Designing a minibinder against the YARHG domain-containing protein from Rhodobacterales

The target is the YARHG domain-containing protein from Rhodobacterales, and the binder is a 68-residue minibinder. Every structure and every binding outcome below is computed from modeled complexes of the two proteins; nothing has been measured.

Target sequence: MKLIVPLLALAAATPAVAGDYCADLWFTRNAIIDRAGYCFGSTLGQRLFDNGDCIAKSVSLSDADKAKVALIQQQEKDAACRVDTNRTALDLPDIATRRRLIDLPVSDGLESACIGWLGDPVPLRAGHSQNTNVIGQILPGDTISYGHLPEGGWTYVTISSGDWQIKSAGWYHFEAYQETCAQYAG

Starting design: MPLLSYSGVFNGIKLMVIRNVNKPPKYIISLRSKSGEVIEIPFNSDEELEKALEELEKIGFVRRPSRF

The starting design lies across two neighboring parts of the target. Its first strand runs beside the target strand at 182–186, with backbone hydrogen bonds from Val17 to Gly186 and from Arg19 to Tyr184, while Asn20 hydrogen bonds to Gln183. Ile39, Ile41, Leu56 and Ile59 form a greasy face against the target's N-terminal helix, touching Pro6, Leu3, Leu7 and Leu10. The C-terminal tail covers a third patch: Arg67 forms a salt bridge with the target's Asp108 and packs on Tyr146, and Phe68 sits among Ser112, Ala113, Tyr146, Glu179 and Tyr184.

Each round changes the best design so far, called the reference. A variant becomes the new reference only if it is predicted to bind better; otherwise its mutations are dropped.

Round one combines two mutations, lysine in place of Asn11 and valine in place of Leu56. Next to the reference, this variant is predicted to bind the target about equally well, so the reference stays. Residue 11, in a loop, only grazes the target's helix with either side chain. On the binder's helix, Leu56 packs on the target's Leu3 and Leu7, and the shorter valine keeps only Leu3. Elsewhere Lys34 gains a salt bridge with the target's Asp20, which may help offset that loss.

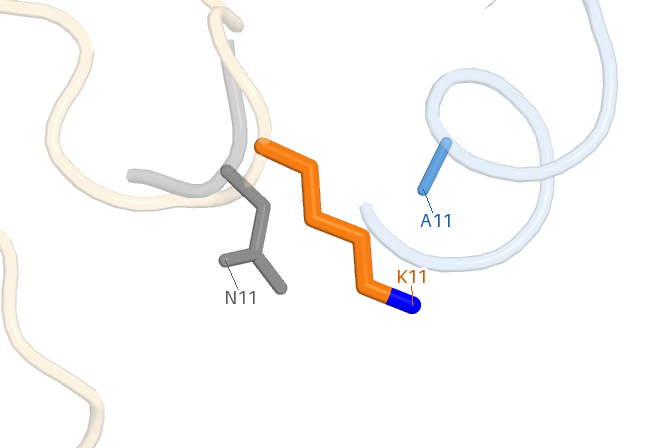
Lysine in place of Asn11, with the old side chain in gray, the new one in orange and the target's Ala11 in blue. The close-ups each come from a single predicted structure, whose polar contacts are dashed; the text follows the consensus of the predictions, so the two can differ.

Round two makes one mutation, methionine in place of Arg67. The verdict is reduced binding, by prediction, and the reference stays. In the reference, Arg67 in the C-terminal tail forms a salt bridge with the target's Asp108, hydrogen bonds to Ser112 and packs on Tyr146. The variant's modeled placement is too uncertain to read new contacts. Methionine has no charge to offer Asp108, which probably counts against it.

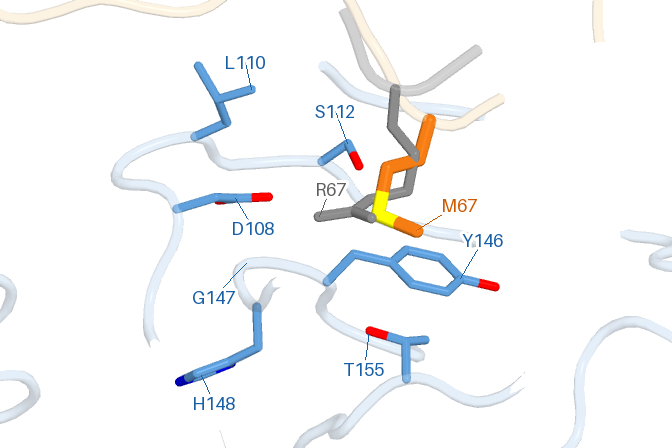
Methionine in place of Arg67, near the target's Asp108, Ser112 and Tyr146.

Round three combines leucine in place of Ile18 with histidine in place of Arg32. For this variant, we'd expect binding to be far weaker than the reference's, and the reference stays. Ile18, on the first strand, packs on the target's Ile115 and Gln183, while Arg32 on the second strand only brushes Trp164. The model does not settle on a reliable placement. Leucine is as greasy as isoleucine and much the same size, so the contacts don't explain so large a drop, nor say which mutation causes it.

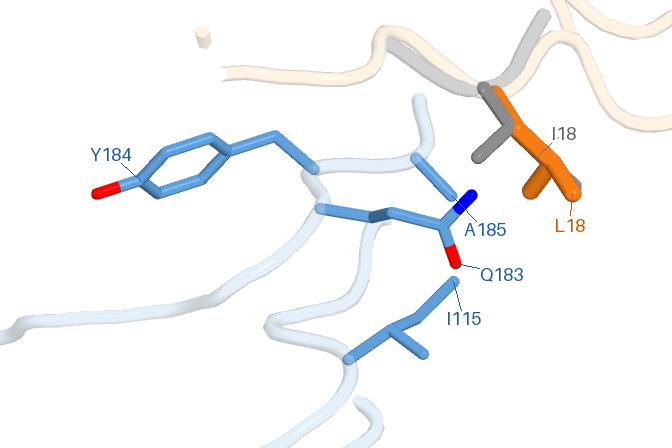
Leucine in place of Ile18, near the target's Ile115, Gln183 and Tyr184.

Round four replaces two first-strand residues, with isoleucine in place of Met16 and arginine in place of Ile18. This double mutant should bind the target far less avidly than the reference, according to the model, and the reference stays. Met16 packs on the target's Ala185, and Ile18 on Ile115 and Gln183. No trustworthy arrangement emerges for the variant. Putting a charge where Ile18 meets greasy Ile115 is a likely part of the problem, though the isoleucine at 16 can't be cleared.

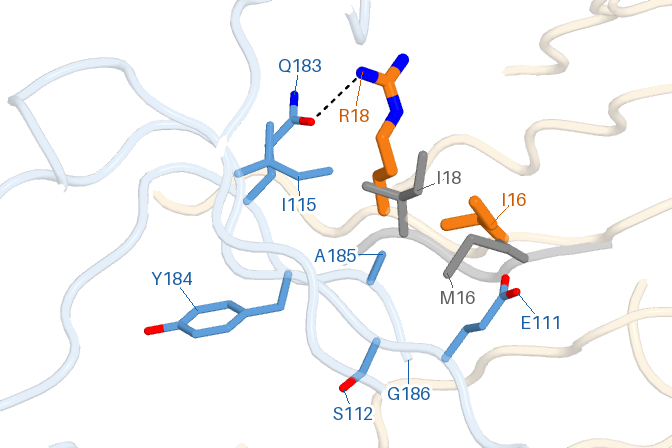
Isoleucine in place of Met16 and arginine in place of Ile18, near the target's Ile115, Gln183 and Ala185.

Round five combines tyrosine in place of Ile13 with tryptophan in place of Ile41. Next to the reference, this variant is predicted to bind the target far better, and it becomes the new reference. Ile41, on the third strand, touches only the target's Leu3; Trp41 covers Met1, Leu3 and Ile4, plausibly because its side chain is so much larger. Ile13, in a loop, packs on Leu10 and Ala11, whereas Tyr13 holds no lasting contact. The whole binder also shifts, bringing its own Leu3 onto the target's Tyr184, Ala185 and Gly186, while Lys14 loses Glu111 and both Leu31 and Ile39 lose Leu10. The gain belongs to the pair; neither mutation is tested alone.

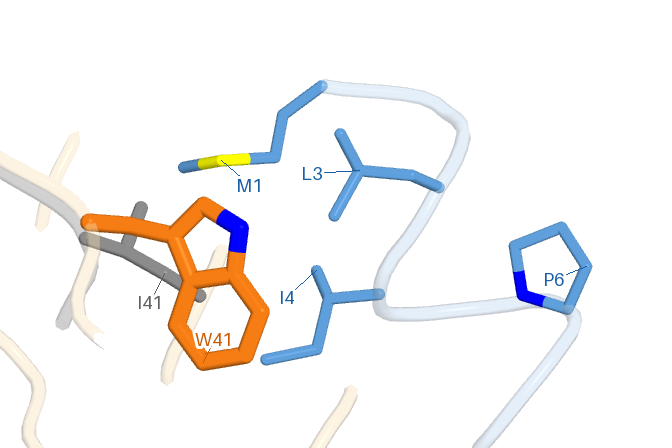
Tryptophan in place of Ile41, with the target's Met1, Leu3, Ile4 and Pro6.

Round six combines phenylalanine in place of Met16 with asparagine in place of Phe61. The verdict is greatly reduced binding, by prediction, and the reference stays. Met16 now packs on the target's Trp164 and Ala185, while Phe61, in a loop after the helix, has no steady contact. The variant can't be placed reliably. Phenylalanine's bulky ring may fit this spot less easily than methionine's slender chain, but the asparagine could also contribute.

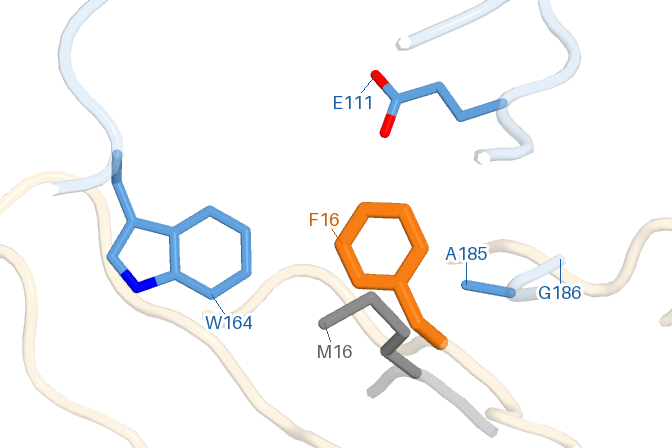
Phenylalanine in place of Met16, near the target's Trp164, Ala185 and Gly186.

Round seven makes one mutation, proline in place of Leu4. For this variant, we'd expect binding to be stronger than the reference's, and it becomes the new reference. Residue 4 lies in the N-terminal loop and only grazes the target's Gly186, before and after. The one recorded change nearby is a loss: the binder's Leu3 no longer packs on Gly186. The benefit is therefore credited to proline, but the contacts don't explain it.

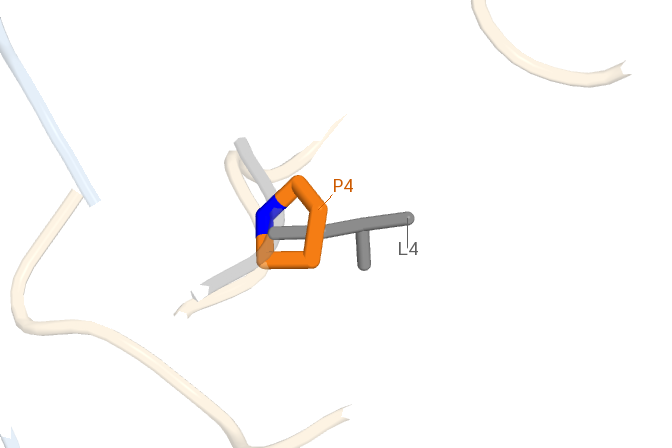
Proline in place of Leu4, with no target residue close enough to be drawn.

Round eight combines arginine in place of Pro4 with isoleucine in place of Asn20. This double mutant should bind the target far less avidly than the reference, on the model's evidence, and the reference stays. Pro4 makes only slight contact with Gly186, but Asn20, on the first strand, hydrogen bonds to the target's Gln183. The variant has no dependable placement. Isoleucine's side chain can't form that hydrogen bond, a probable cost, though arginine at 4 may add its own.

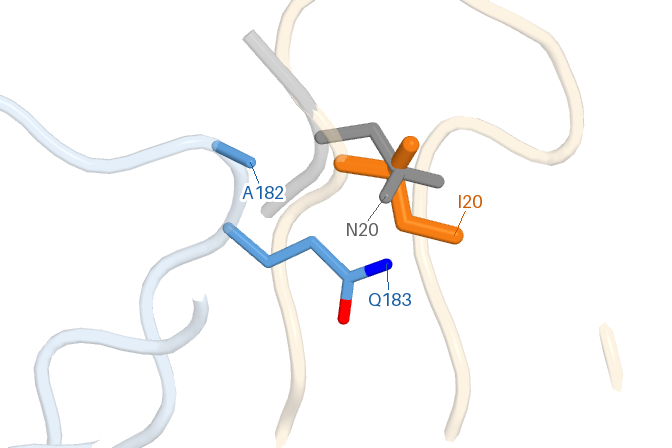
Isoleucine in place of Asn20, near the target's Ala182 and Gln183.

Round nine puts lysine in place of both Arg32 and Arg67. Next to the reference, this variant is predicted to bind the target about equally well, and the reference stays. Residue 32 touches Trp164 only lightly either way. Arg67 now reaches the target's Glu179 with a salt bridge; Lys67 loses that bridge but still packs on Tyr146 and keeps its backbone hydrogen bond to Ser112. Keeping a positive charge near acidic residues may be why this swap is tolerated.

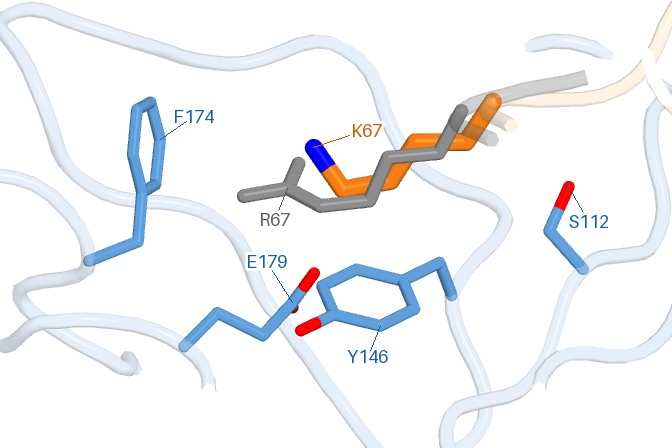
Lysine in place of Arg67, near the target's Ser112, Tyr146 and Glu179.

Round ten combines tryptophan in place of Tyr6 with isoleucine in place of Arg67. The verdict is greatly reduced binding, by prediction, and the reference stays. Tyr6, in the N-terminal loop, has no steady contact in this reference, and Trp6 gains only a light one with Gly186. Ile67 still packs on the target's Tyr146 but loses both the hydrogen bond to Ser112 and the salt bridge with Glu179. The missing charge at 67 is a reasonable suspect, but tryptophan at 6 shares the test.

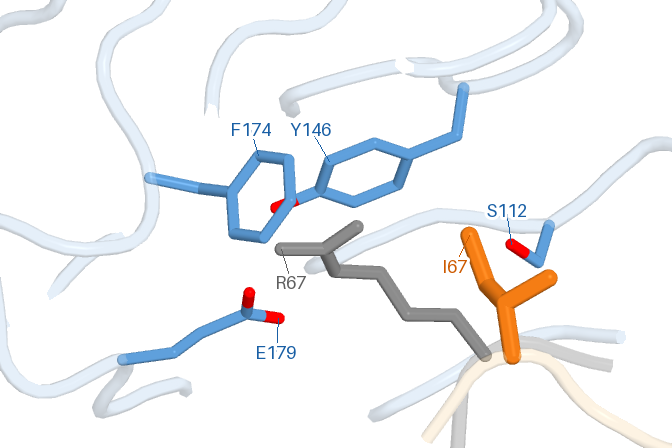
Isoleucine in place of Arg67, near the target's Ser112, Tyr146 and Glu179.

Round eleven makes one mutation, leucine in place of Ala52. For this variant, we'd expect binding to be about on par with the reference's, and the reference stays. Ala52, on the helix, just touches the target's Leu3, and the larger leucine finds no steady contact at all. With so little at stake before or after, a neutral result is unsurprising.

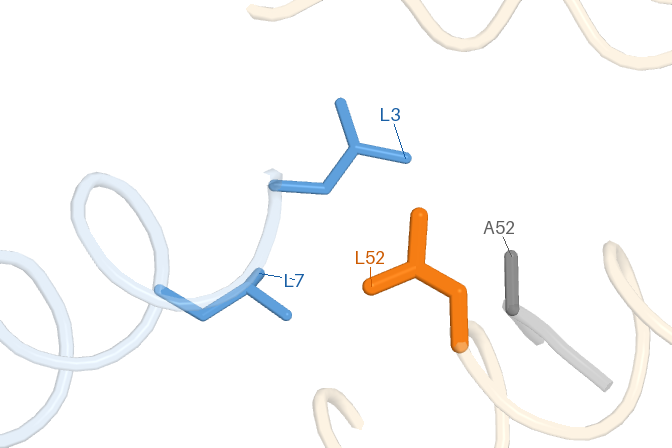
Leucine in place of Ala52, near the target's Leu3 and Leu7.

Round twelve combines isoleucine in place of Val9 with threonine in place of Arg19. This double mutant should bind the target far less avidly than the reference, the model suggests, and the reference stays. Residue 9, in a loop, lightly touches the target's Ala16 and Ala18 in both versions, though Val9 also reaches Pro15. Thr19 keeps the strand's backbone hydrogen bond with Tyr184. Tyr13 and Lys14 even gain contacts, with Leu10 and Glu111, while the binder's Leu3 loses Ala185. These changes don't account for so large a drop.

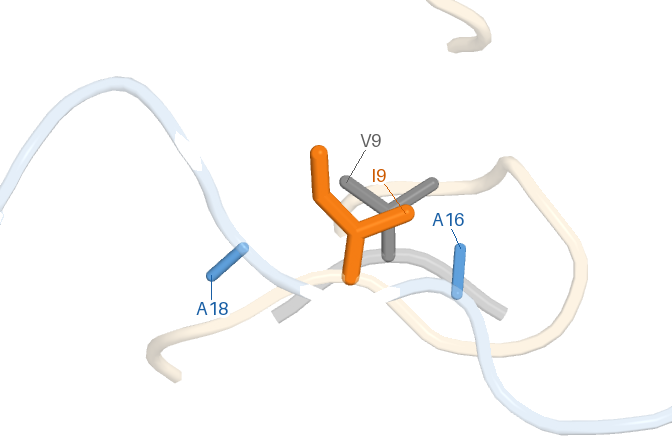
Isoleucine in place of Val9, near the target's Ala16 and Ala18.

Round thirteen combines tyrosine in place of Phe10 with methionine in place of Leu31. Next to the reference, this variant is predicted to bind the target better, and it becomes the new reference. Phe10, in a loop, only grazes the target's Pro15; Tyr10 packs on Leu10 and Pro15. On the second strand, Leu31 has no steady contact, while Met31 packs on Pro6 and Leu10. Tyr6 also gains a backbone hydrogen bond with Glu111. The added greasy contact with the helix probably helps, but the two mutations can't be separated.

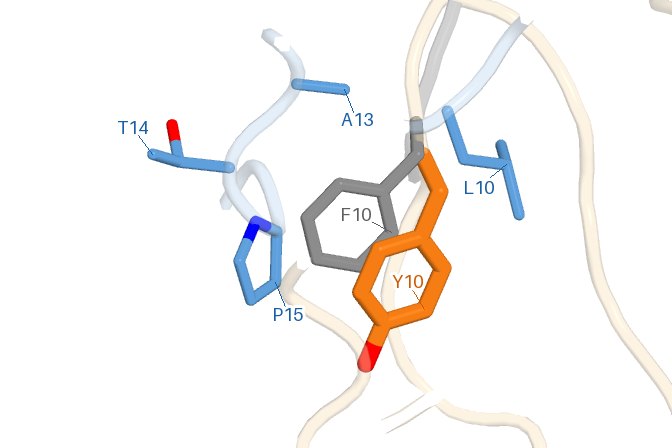
Tyrosine in place of Phe10, near the target's Leu10, Ala13, Thr14 and Pro15.

Round fourteen combines asparagine in place of Ser7 with tryptophan in place of Val21. The verdict is reduced binding, by prediction, and the reference stays. The side chain of Ser7, in the N-terminal loop, hydrogen bonds to the backbone of the target's Gly109 and Glu111; Asn7 keeps only the bond to Gly109. Trp21 preserves the contacts Val21 makes with Ala182 and Tyr184. The lost hydrogen bond may matter, though tryptophan's bulk isn't ruled out.

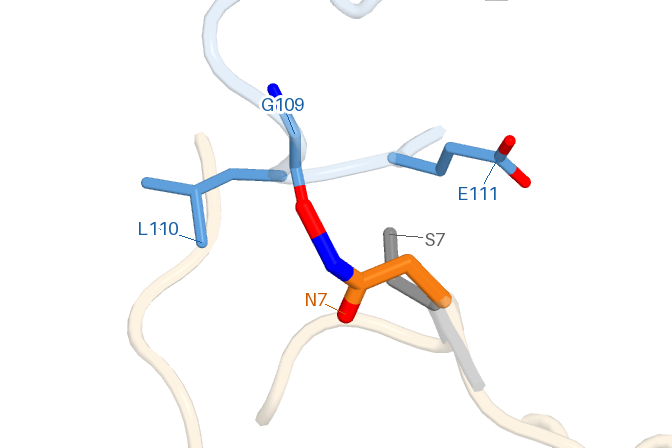
Asparagine in place of Ser7, near the target's Gly109, Leu110 and Glu111.

Round fifteen combines leucine in place of Pro4 with phenylalanine in place of Tyr10, restoring the starting residues at both positions. For this variant, we'd expect binding to be far weaker than the reference's, and the reference stays. Leu4 touches Gly186 as lightly as Pro4 does. Phe10 keeps the target's Leu10 but loses Pro15. Nearby, Tyr6 loses its hydrogen bonds to Glu111 and Ser112. That loss of polar contact fits the weaker prediction, but neither mutation can be singled out.

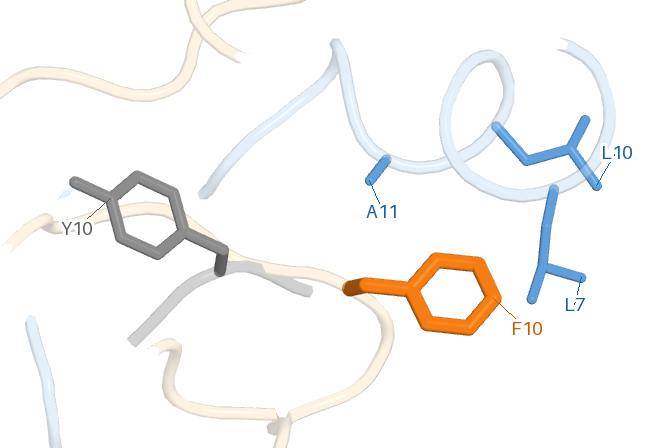
Phenylalanine in place of Tyr10, with the old binder laid onto the new pose and the target's Leu7, Leu10 and Ala11 shown.

Round sixteen makes one mutation, glutamate in place of Phe68. This mutant should bind the target far less avidly than the reference, by the model's reckoning, and the reference stays. Phe68, at the C-terminus, packs on the target's Ser112, Ala113, Tyr146, Glu179 and Tyr184. Glu68 holds none of them, and the binder shifts, with Ser5 losing Leu110 and Glu111. Swapping an aromatic ring for a negative charge in a patch that includes Glu179 is a likely cause.

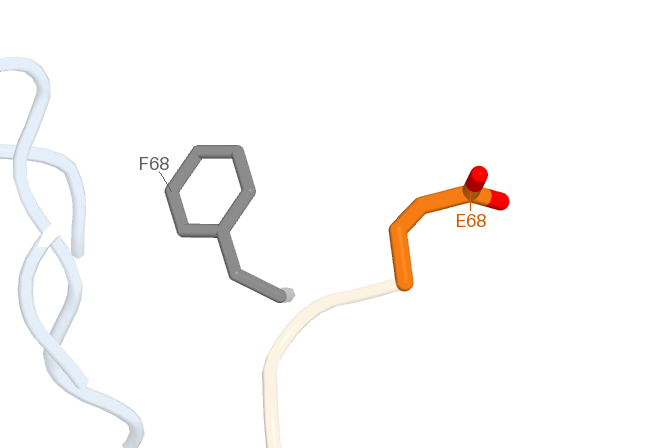
Glutamate in place of Phe68, with the old binder laid onto the new pose and no target residue close enough to be drawn.

Round seventeen makes one mutation, tyrosine in place of Ser66. Next to the reference, this variant is predicted to bind the target far worse, and the reference stays. Ser66, in the tail, packs on the target's Gly186, while Tyr66 finds no steady contact. The side chains of Ser5 and Tyr6 also lose their hydrogen bonds to the backbone of Glu111 and Ser112. Tyrosine is probably too bulky for the space serine fills.

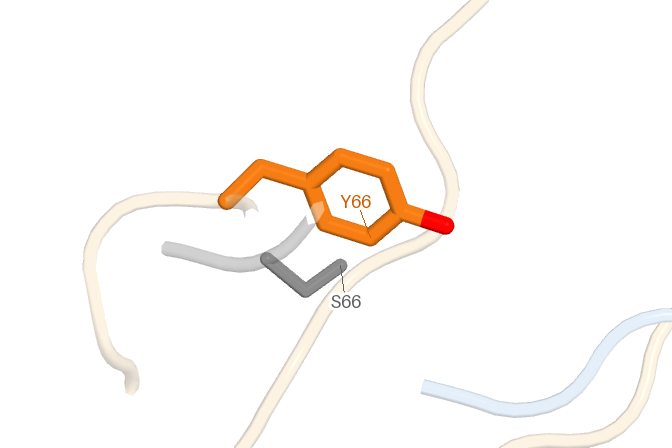
Tyrosine in place of Ser66, with the old binder laid onto the new pose and no target residue close enough to be drawn.

The best design is therefore the round-thirteen variant, which carries Pro4, Tyr10, Tyr13, Met31 and Trp41 and is predicted to bind far better than the starting design.

Final design: MPLPSYSGVYNGYKLMVIRNVNKPPKYIISMRSKSGEVIEWPFNSDEELEKALEELEKIGFVRRPSRF

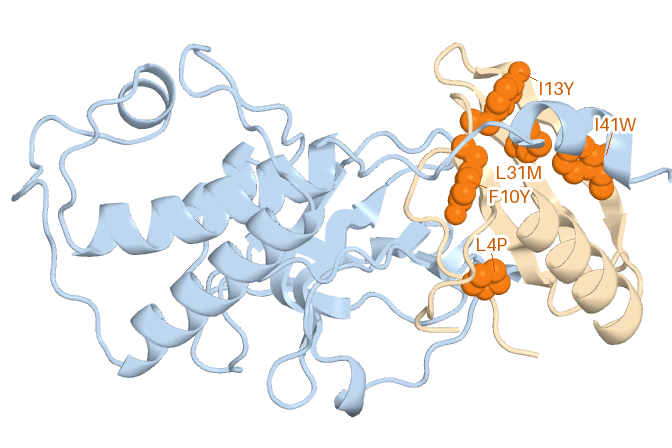
The whole final complex, with the target in pale blue, the binder in pale orange and the side chains that differ from the start as orange spheres.

What the predictions favor for this target is a binder that satisfies three surfaces at once. Against the N-terminal helix, they favor large greasy side chains: Trp41 on Leu3 and Pro6, Met31 on Pro6 and Leu10, and Tyr10 on Leu10 and Pro15, though each arrived with a partner. Position 56 tolerates trimming to valine, at least alongside lysine at 11.

Along the strand at 182–186, they favor keeping Met16, Ile18 and Asn20. Every change tried there coincides with a large predicted loss, always in a pair, so the blame stays shared. Asn20 has the clearest role, its hydrogen bond to Gln183. Proline at 4 is favored on its own evidence, even though its contacts don't show why.

At the tail, position 67 wants a positive charge: lysine is tolerated, while methionine alone, and isoleucine in a pair, are predicted to weaken binding. Position 68 wants an aromatic ring rather than a negative charge, and position 66 wants something small. In the N-terminal loop, Ser5, Tyr6 and Ser7 hydrogen bond around 109–112, a network worth preserving. The things to avoid are bulk at 66, acid at 68 and loss of charge at 67.